Fitting a minibinder to a bacterial nucleotidyltransferase domain

How can a helical binder cover a greasy patch while accommodating acidic and basic side chains around its rim? That is the problem posed by this site on a bacterial polymerase beta nucleotidyltransferase domain-containing protein. All structures and binding outcomes here are computed, and none comes from a laboratory measurement.

Target sequence: MVKTADQVNRELVEFTRLIDSEYRVYALVLFGSYARGRATEYSDIDVAVFSDDFGENLLEEMKRLFSLRRKIDTDIEPLVFRKEDFLDPSHSDFIYDVVTRGKVIYREGKFYV

Starting 93-residue minibinder: MKKKKKEEEEEEEEEEEKERENIYHIILSLGKFARKLLKMKKGEPKEERREEVEKFLASYKKDSKNLSPEVKEELEEIIELVLEEVKEYLEEQ

The predicted pose of the binder on its target:
């Protein structure tokens, strides 16, 4: 069943707070089909998480976020990015699209839901 | 010398970014694959499951082609973690 925008927002607020207890979350951005209003029953909730604490071991950091999402919703599909990827995304078409076309849920201590 | 070193740094940055993009694509493909497995109903044809497995493996092979063995090992750990989650969910149904 496709989740509503309200349910996604509530889950991502919880997920942001859970991550922030371990990593200094700079921003969390919803992207992909949920952000575009084109989600199907097969769609993940794609989220990009930006932090100064990410970047030293990308895959270990990502593995930890997969473990954390289990406490909330395994539909959440997290990707980890450096804070610089949010501030200057011009080096990557993929990251640029995430930052400029995604839905910012959280940034610098504020939720935009 | 400065120009050569700057060119080498730029090429290294481009390679690192390409590797990250391949990793992100693999992770996104894994999530989609896991979602499809979770949505398959009891009694669905074994052929449908096999087709989804083959599709994921082909995507993984393509995207991981130029990744180091160490990166592949770490990716496979994440794949195993996700697939174990799927297995646990299905066994509880």
């Amino acid at each position: 069943m496709v989740k509503t925008a309200d349910q996604v927002n509530r889950e991502l607020v919880e997920f942001t707070r859970l991550i922030d207890s371990e990593y200094r979350v700079y921003a969390l951005v919803l992207f992909g089909s949920y952000a575009r209003g084109r989600a199907t029953e097969y769609s993940d909730i794609d989220v990009a998480v930006f932090s100064d604490d990410f970047g030293e071991n990308l895959l270990e950091e990502m593995k930890r976020l997969f473990s954390l999402r289990r406490k909330i919703d395994t539909d959440i599909e997290p990707l980890v990015f450096r804070k610089e990827d949010f501030l200057d995304p011009s080096h990557s078409d993929f990251i640029y699209d995430v930052v400029t076309r995604g839905k910012v849920i959280y940034r610098e201590g504020k939720f935009y839901v | 010398m400065k120009k050569k070193k700057k060119e080498e740094e730029e090429e290294e940055e481009e390679e690192e970014e390409k590797e990250r993009e391949n990793i992100y694509h693999i992770i996104l493909s894994l999530g989609k694959f896991a979602r499809k497995l979770l949505k398959m109903k009891k009694g669905e044809p074994k052929e449908e499951r096999r087709e989804e497995v083959e599709k994921f493996l082909a995507s993984y092979k393509k995207d991981s082609k130029n990744l180091s063995p160490e990166v592949k090992e770490e990716l496979e750990e994440i794949i195993e973690l996700v697939l174990e989650e799927v297995k646990e969910y299905l066994e509880e149904q």

The binder meets the target with its first and third helices. Mutations are always in the binder, and each variant is compared with the parent sequence, the best design so far.

Q: Glu21 hydrogen-bonds to target Ser92, Arg35 pairs with target Asp75, Val71 touches target Leu59, and binder Glu77 pairs with target Lys63. What follows from Glu21 to Ser, Arg35 to Lys, Val71 to Leu and Glu77 to Tyr?

A: The modelled interaction gets weaker. Lys35 and Leu71 keep those partners, but Ser21 loses the hydrogen bond and Tyr77 the salt bridge. Either loss may contribute.

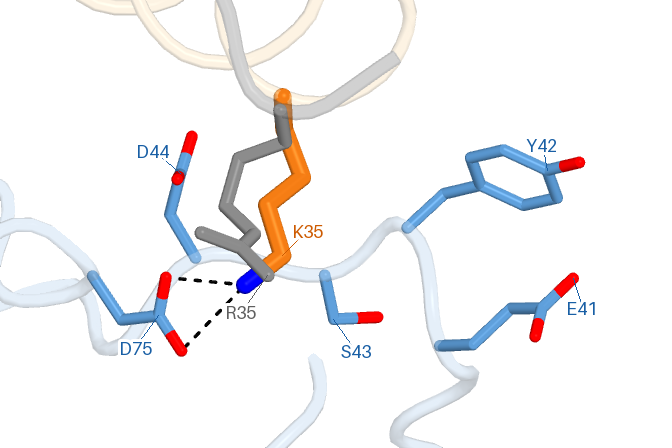
Arg35 to Lys, old side chain gray and new orange, with target Tyr42, Asp44 and Asp75 in blue. Dashes in these pictures mark polar contacts in a single prediction; only those that persist from model to model count as bonds in the text.

Q: Leu28 nestles against target Phe31, Leu79 and Phe94, while Glu74 touches target Leu59. What do Leu28 to Asn and Glu74 to His do?

A: They make the modelled interaction much weaker. His74 still touches target Leu59, but Asn28 leaves the hydrophobic cluster, probably because a polar amide suits it poorly.

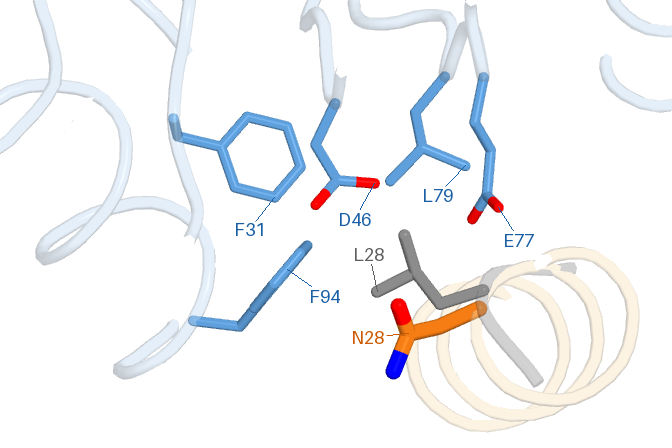
Leu28 to Asn beside target Phe31, Leu79 and Phe94.

Q: Tyr24 and Leu28 cover the hydrophobic patch, binder Glu77 pairs with target Lys63, and Glu85 with target Arg69 and Arg70. What about Tyr24 to Met, Leu28 to Phe, Glu77 to Tyr and Glu85 to Pro?

A: The predicted interaction is far weaker, with no reliable placement of the binder. Proline may disrupt the third helix, and the central packing may also suffer.

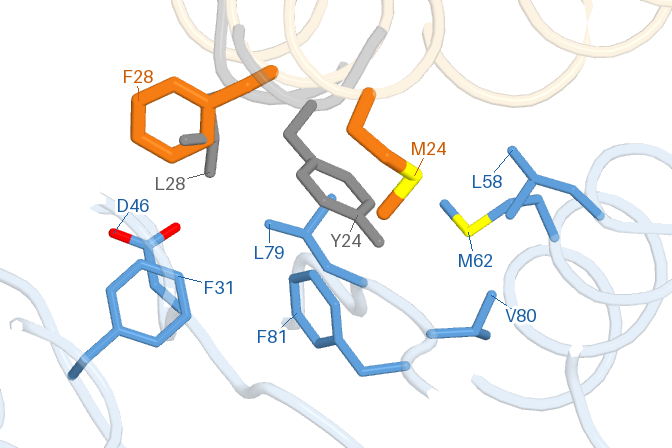
Tyr24 to Met and Leu28 to Phe near target Phe31, Met62 and Leu79.

Q: Ile27 rests on target Met62, Phe66 and Leu79, and Gly31 grazes target Asp44 and Glu77. How do Ile27 to Met and Gly31 to His fare?

A: The modelled interaction weakens sharply. His31 meets target Glu77, Met27 and Tyr24 lose target Leu79, and binder Lys32 loses its backbone hydrogen bond. Added bulk at position 31 may push the helix away.

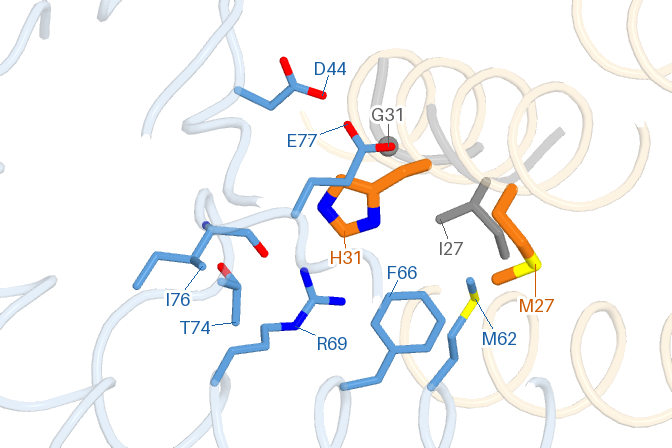
Ile27 to Met and Gly31 to His near target Met62, Phe66 and Glu77.

Q: Leu38 has no regular partner, and Lys39 leans on target Tyr42. What comes of Leu38 to Lys and Lys39 to Val?

A: The modelled interaction gets stronger, and this variant becomes the parent sequence. Lys38 hydrogen-bonds to target Thr74 and pairs with target Asp75, while Val39 touches target Glu41 and Tyr42. The positive charge seems better placed for this acidic rim, though either mutation could contribute.

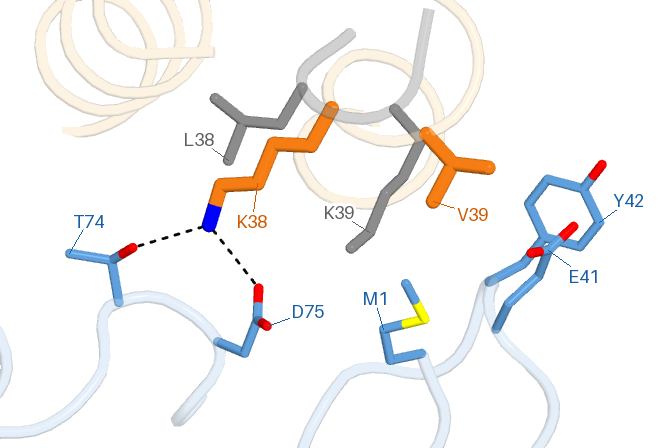
Leu38 to Lys and Lys39 to Val with target Glu41, Tyr42, Thr74 and Asp75.

Q: Ile27 now contacts target Met62, Phe66, Glu77 and Leu79, while Glu73 has no steady partner. What about Ile27 to Leu and Glu73 to Ala?

A: Predicted binding is about the same, so the parent sequence stays. Leu27 keeps target Met62 and Leu79, apparently enough hydrophobic cover, and Ala73 remains unengaged.

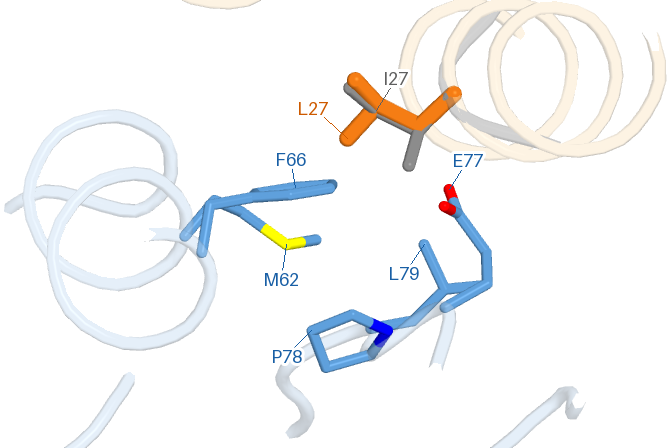
Ile27 to Leu beside target Met62, Phe66 and Leu79.

Q: Lys38 engages target Thr74 and Asp75, Val39 touches target Glu41 and Tyr42, and Glu85 and Glu88 both pair with target Arg70. What follows from Lys38 to His, Val39 to Ile, Glu85 to Tyr and Glu88 to Arg?

A: A much weaker modelled interaction results. Ile39 keeps its contacts and Tyr85 hydrogen-bonds to target Thr74, but the salt bridges from positions 38, 85 and 88 vanish. Repulsion between Arg88 and target Arg70 probably adds to the cost.

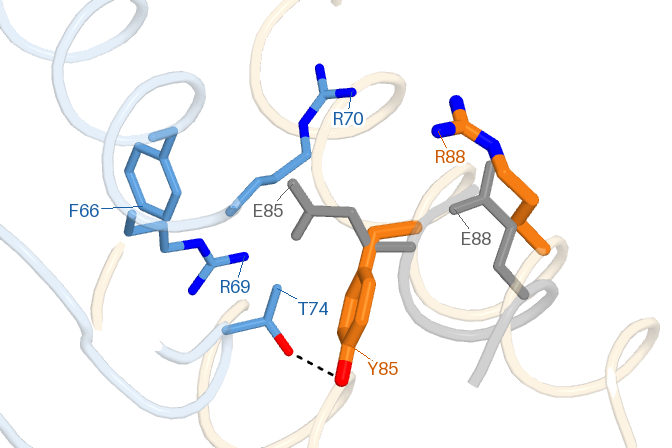
Glu85 to Tyr and Glu88 to Arg near target Arg69, Arg70 and Thr74.

Q: Glu17 touches target His91, Gly31 grazes target Asp44 and Glu77, Arg35 engages target Asp75 and the Glu41 backbone, and Val71 touches target Leu59. How do Glu17 to His, Gly31 to Thr, Arg35 to Ile and Val71 to Arg fare?

A: The modelled interaction gets far weaker. Thr31 gains a hydrogen bond to target Glu77, but Ile35 loses the polar links and binder Lys32 again loses its backbone bond. Crowding at position 31 is plausible, though never tested alone.

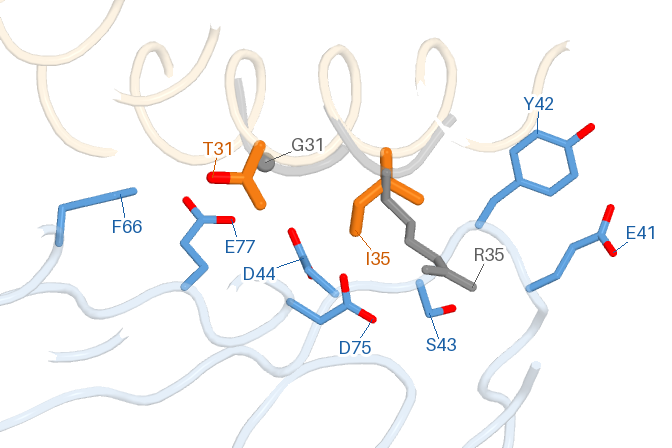
Arg35 to Ile and Gly31 to Thr with target Asp44, Asp75 and Glu77.

Q: Arg35 has those same polar links, and Leu81 just brushes target Arg70. What do Arg35 to Val and Leu81 to Met do?

A: The modelled interaction hardly changes, and neither is kept. Val35 lies against target Tyr42, Ser43 and Asp44, and Met81 against target Lys63 and Phe66. Either the lost salt bridge is dispensable or new packing offsets it.

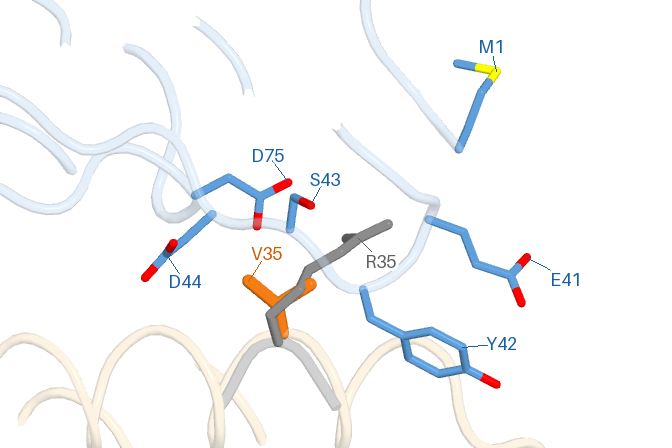
Arg35 to Val beside target Tyr42, Ser43, Asp44 and Asp75.

Q: Arg35 and Val39 both contact target Glu41 and Tyr42, while Glu7 and Pro69 lack regular partners. What about Glu7 to Lys, Arg35 to Lys, Val39 to Met and Pro69 to Glu?

A: Predicted strength stays about level, and the parent sequence stands. Lys35 pairs with target Asp75 despite nearing target Lys3, Met39 preserves valine's contacts, and the other two stay unengaged. Similar chemistry seems to suffice here.

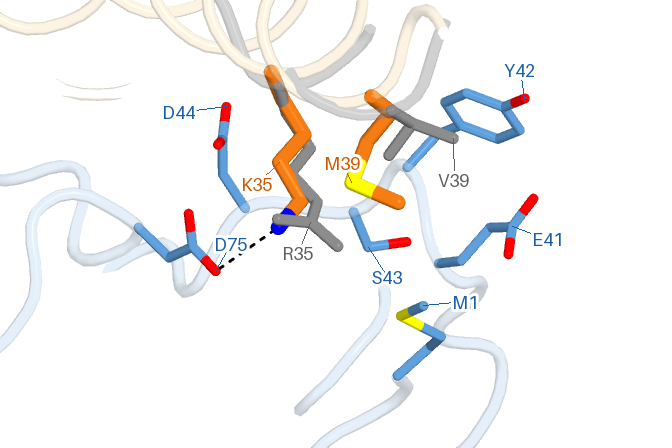
Arg35 to Lys and Val39 to Met near target Glu41, Tyr42 and Asp75.

Q: Val39 touches target Glu41 and Tyr42, Glu74 target Leu59, and Val82 target Phe66, while Glu85 pairs with target Arg69 and Arg70. What comes of Val39 to Thr, Glu74 to Leu, Val82 to Ser and Glu85 to Met?

A: The modelled interaction is roughly unchanged, and nothing carries forward. Met85 keeps packing against target Arg70 and Thr74 without salt bridges. Ser82 hydrogen-bonds to target Arg69 and Leu74 adds contact with target Glu60, which may compensate.

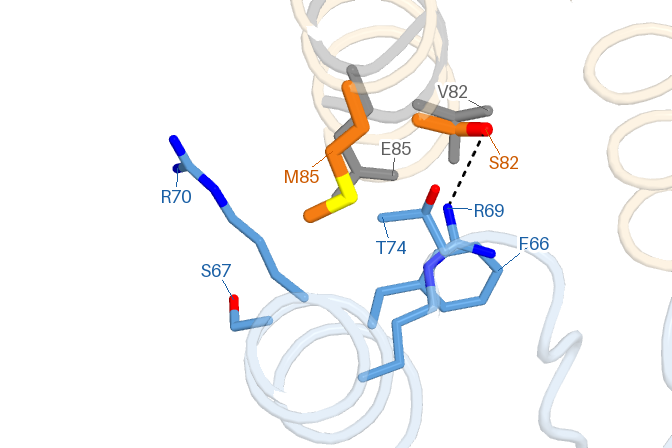
Glu85 to Met and Val82 to Ser with target Phe66, Arg69 and Arg70.

Q: Glu21 hydrogen-bonds to target Ser92, His25 has no steady partner, Leu81 brushes target Arg70, and Glu85 pairs with target Arg69 and Arg70. What follows from Glu21 to Ile, His25 to Phe, Leu81 to Met and Glu85 to Asp?

A: The modelled interaction grows stronger, and all four enter the parent sequence. Ile21 meets target Ile95, Phe25 meets target Phe94, and Met81 lies along target Lys63, Phe66 and Ser67. Binder Asp85 keeps both arginine partners, although binder Glu88 loses its salt bridge. Broader hydrophobic burial is the likely reason, but no single mutation can be credited.

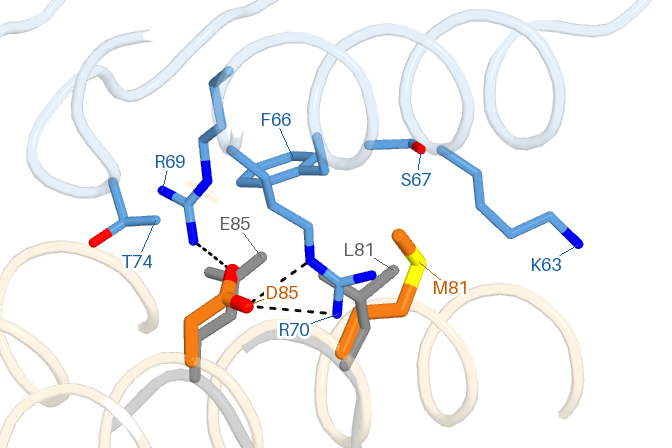
Glu85 to Asp and Leu81 to Met near target Lys63, Phe66, Arg69 and Arg70.

Q: Glu16 has no regular partner, and the Lys32 backbone hydrogen-bonds to target Asp44. How do Glu16 to Lys and Lys32 to Arg fare?

A: Little changes in the modelled interaction, and neither is adopted. Lys16 stays unengaged and Arg32 keeps the bond, presumably because it does not involve the side chain.

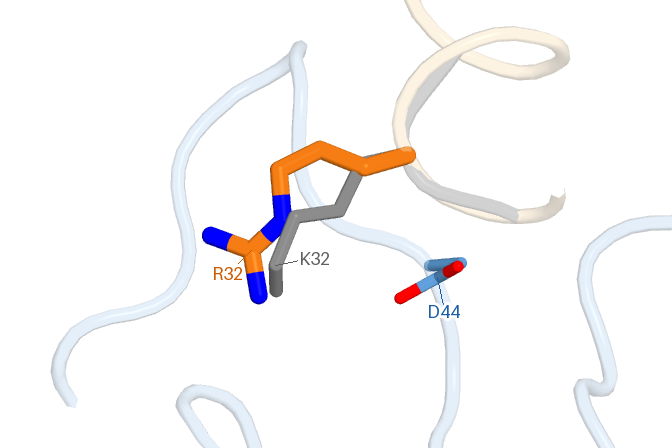
Lys32 to Arg beside target Asp44.

Q: Ile23 touches target Leu58 and Leu59, Glu74 touches target Leu59, binder Glu77 pairs with target Lys63, and binder Asp85 with target Arg69 and Arg70. What about Ile23 to Met, Glu74 to His, Glu77 to Pro and Asp85 to Ser?

A: The predicted interaction becomes much weaker. Met23 loses target Leu58, while Pro77 and Ser85 give up the salt bridges. Proline may compound these losses by distorting the third helix.

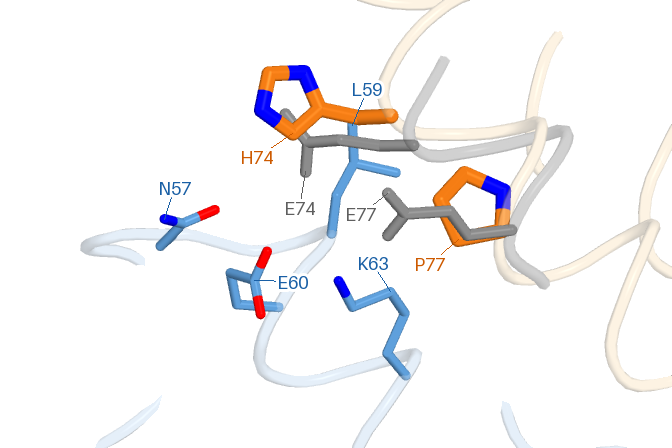
Glu74 to His and Glu77 to Pro with target Leu59, Glu60 and Lys63.

Q: Tyr24 sits on the hydrophobic patch, Lys32 and Val39 line the acidic rim, and Ile78 touches target Lys63 and Phe66. What do Tyr24 to Lys, Lys32 to Ile, Val39 to Leu and Ile78 to Pro do?

A: They leave the modelled interaction far weaker and the binder's position uncertain. A charge facing the greasy patch and a proline within a helix are both plausible causes.

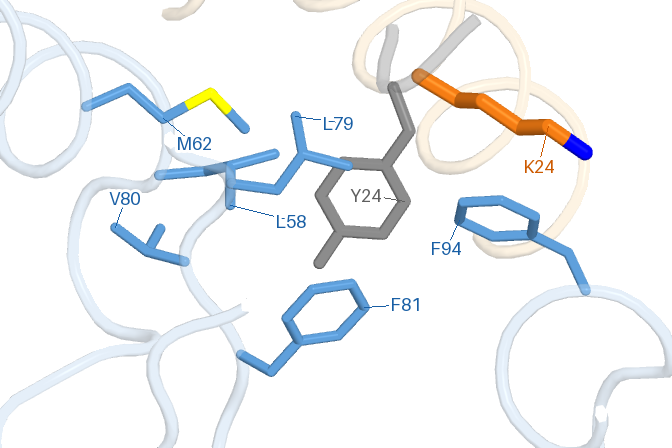
Tyr24 to Lys, overlaid on the parent's pose, near target Leu58, Met62, Phe81 and Phe94.

Q: Tyr24 contacts target Leu58, Met62, Leu79, Phe81 and Phe94 and hydrogen-bonds to the target's Val80 backbone. Binder Asp85 pairs with target Arg69 and Arg70. What comes of Tyr24 to Met and Asp85 to Asn?

A: The modelled interaction weakens. Met24 loses target Leu58, Met62 and the backbone bond, while Asn85 trades salt bridges for a hydrogen bond to target Arg70. Since an earlier variant tolerated an uncharged position 85, losing tyrosine's ring and hydroxyl may matter more.

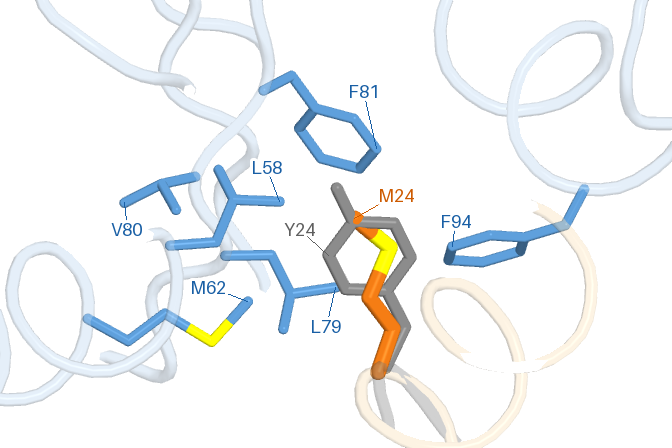
Tyr24 to Met among target Leu58, Met62, Val80 and Phe81.

Q: Arg35 engages target Glu41 and Asp75, Glu74 and Leu75 touch target Leu59, and Glu84 grazes target Arg70. What follows from Arg35 to Lys, Glu74 to Asp, Leu75 to Tyr and Glu84 to Asn?

A: The modelled interaction gets weaker. Tyr75 and Asn84 find no steady partner, and binder Ile23 and Tyr24 lose target Leu58. Lys35 was tolerated in another variant, so the bulky tyrosine may be what unsettles the packing.

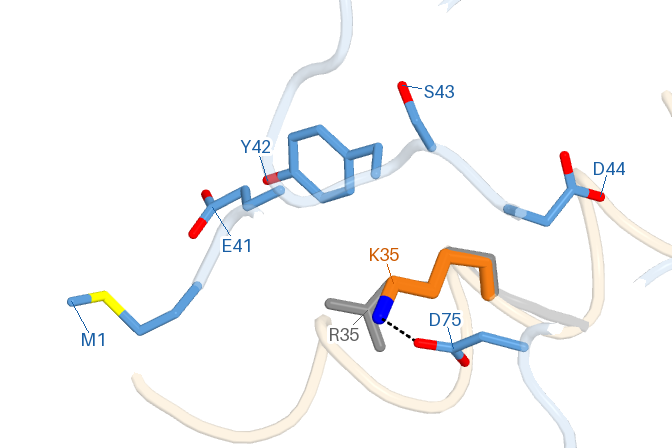
Arg35 to Lys near target Glu41, Tyr42 and Asp75.

The best design overall carries Glu21 to Ile, His25 to Phe, Leu38 to Lys, Lys39 to Val, Leu81 to Met and Glu85 to Asp. Its interface is confidently predicted, and its modelled interaction is stronger than the starting design's.

Final sequence: MKKKKKEEEEEEEEEEEKERINIYFIILSLGKFARKLKVMKKGEPKEERREEVEKFLASYKKDSKNLSPEVKEELEEIIEMVLEDVKEYLEEQ

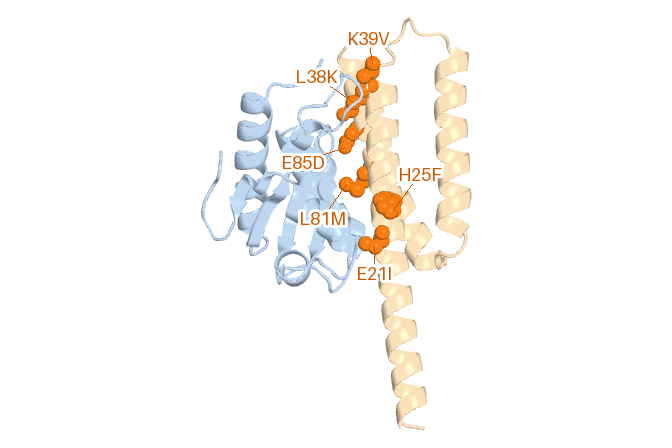
The final complex, target pale blue and binder pale orange, with side chains changed from the start as orange spheres.

The predictions favor a hydrophobic centre on the binder's first helix: Tyr24 with its ring and hydrogen bond, Leu28, and isoleucine or leucine at 27, extended by Ile21 and Phe25 toward target Ile95 and Phe94. On the third helix, Leu75, Ile78 and Met81 cover target Leu59, Lys63 and Phe66. At the rim, the favored design sets Lys38 against target Asp75, and acids at binder positions 77 and 85 against target Lys63, Arg69 and Arg70. Binder positions 35, 39 and 85 accept other side chains in some combinations.

Because mutations came in groups, the warnings are inferences. The predictions disfavor a charge at binder position 24, a polar side chain at 28, extra bulk at 31 or 75, a positive charge facing target Arg70, and proline within the contacting stretch of the third helix.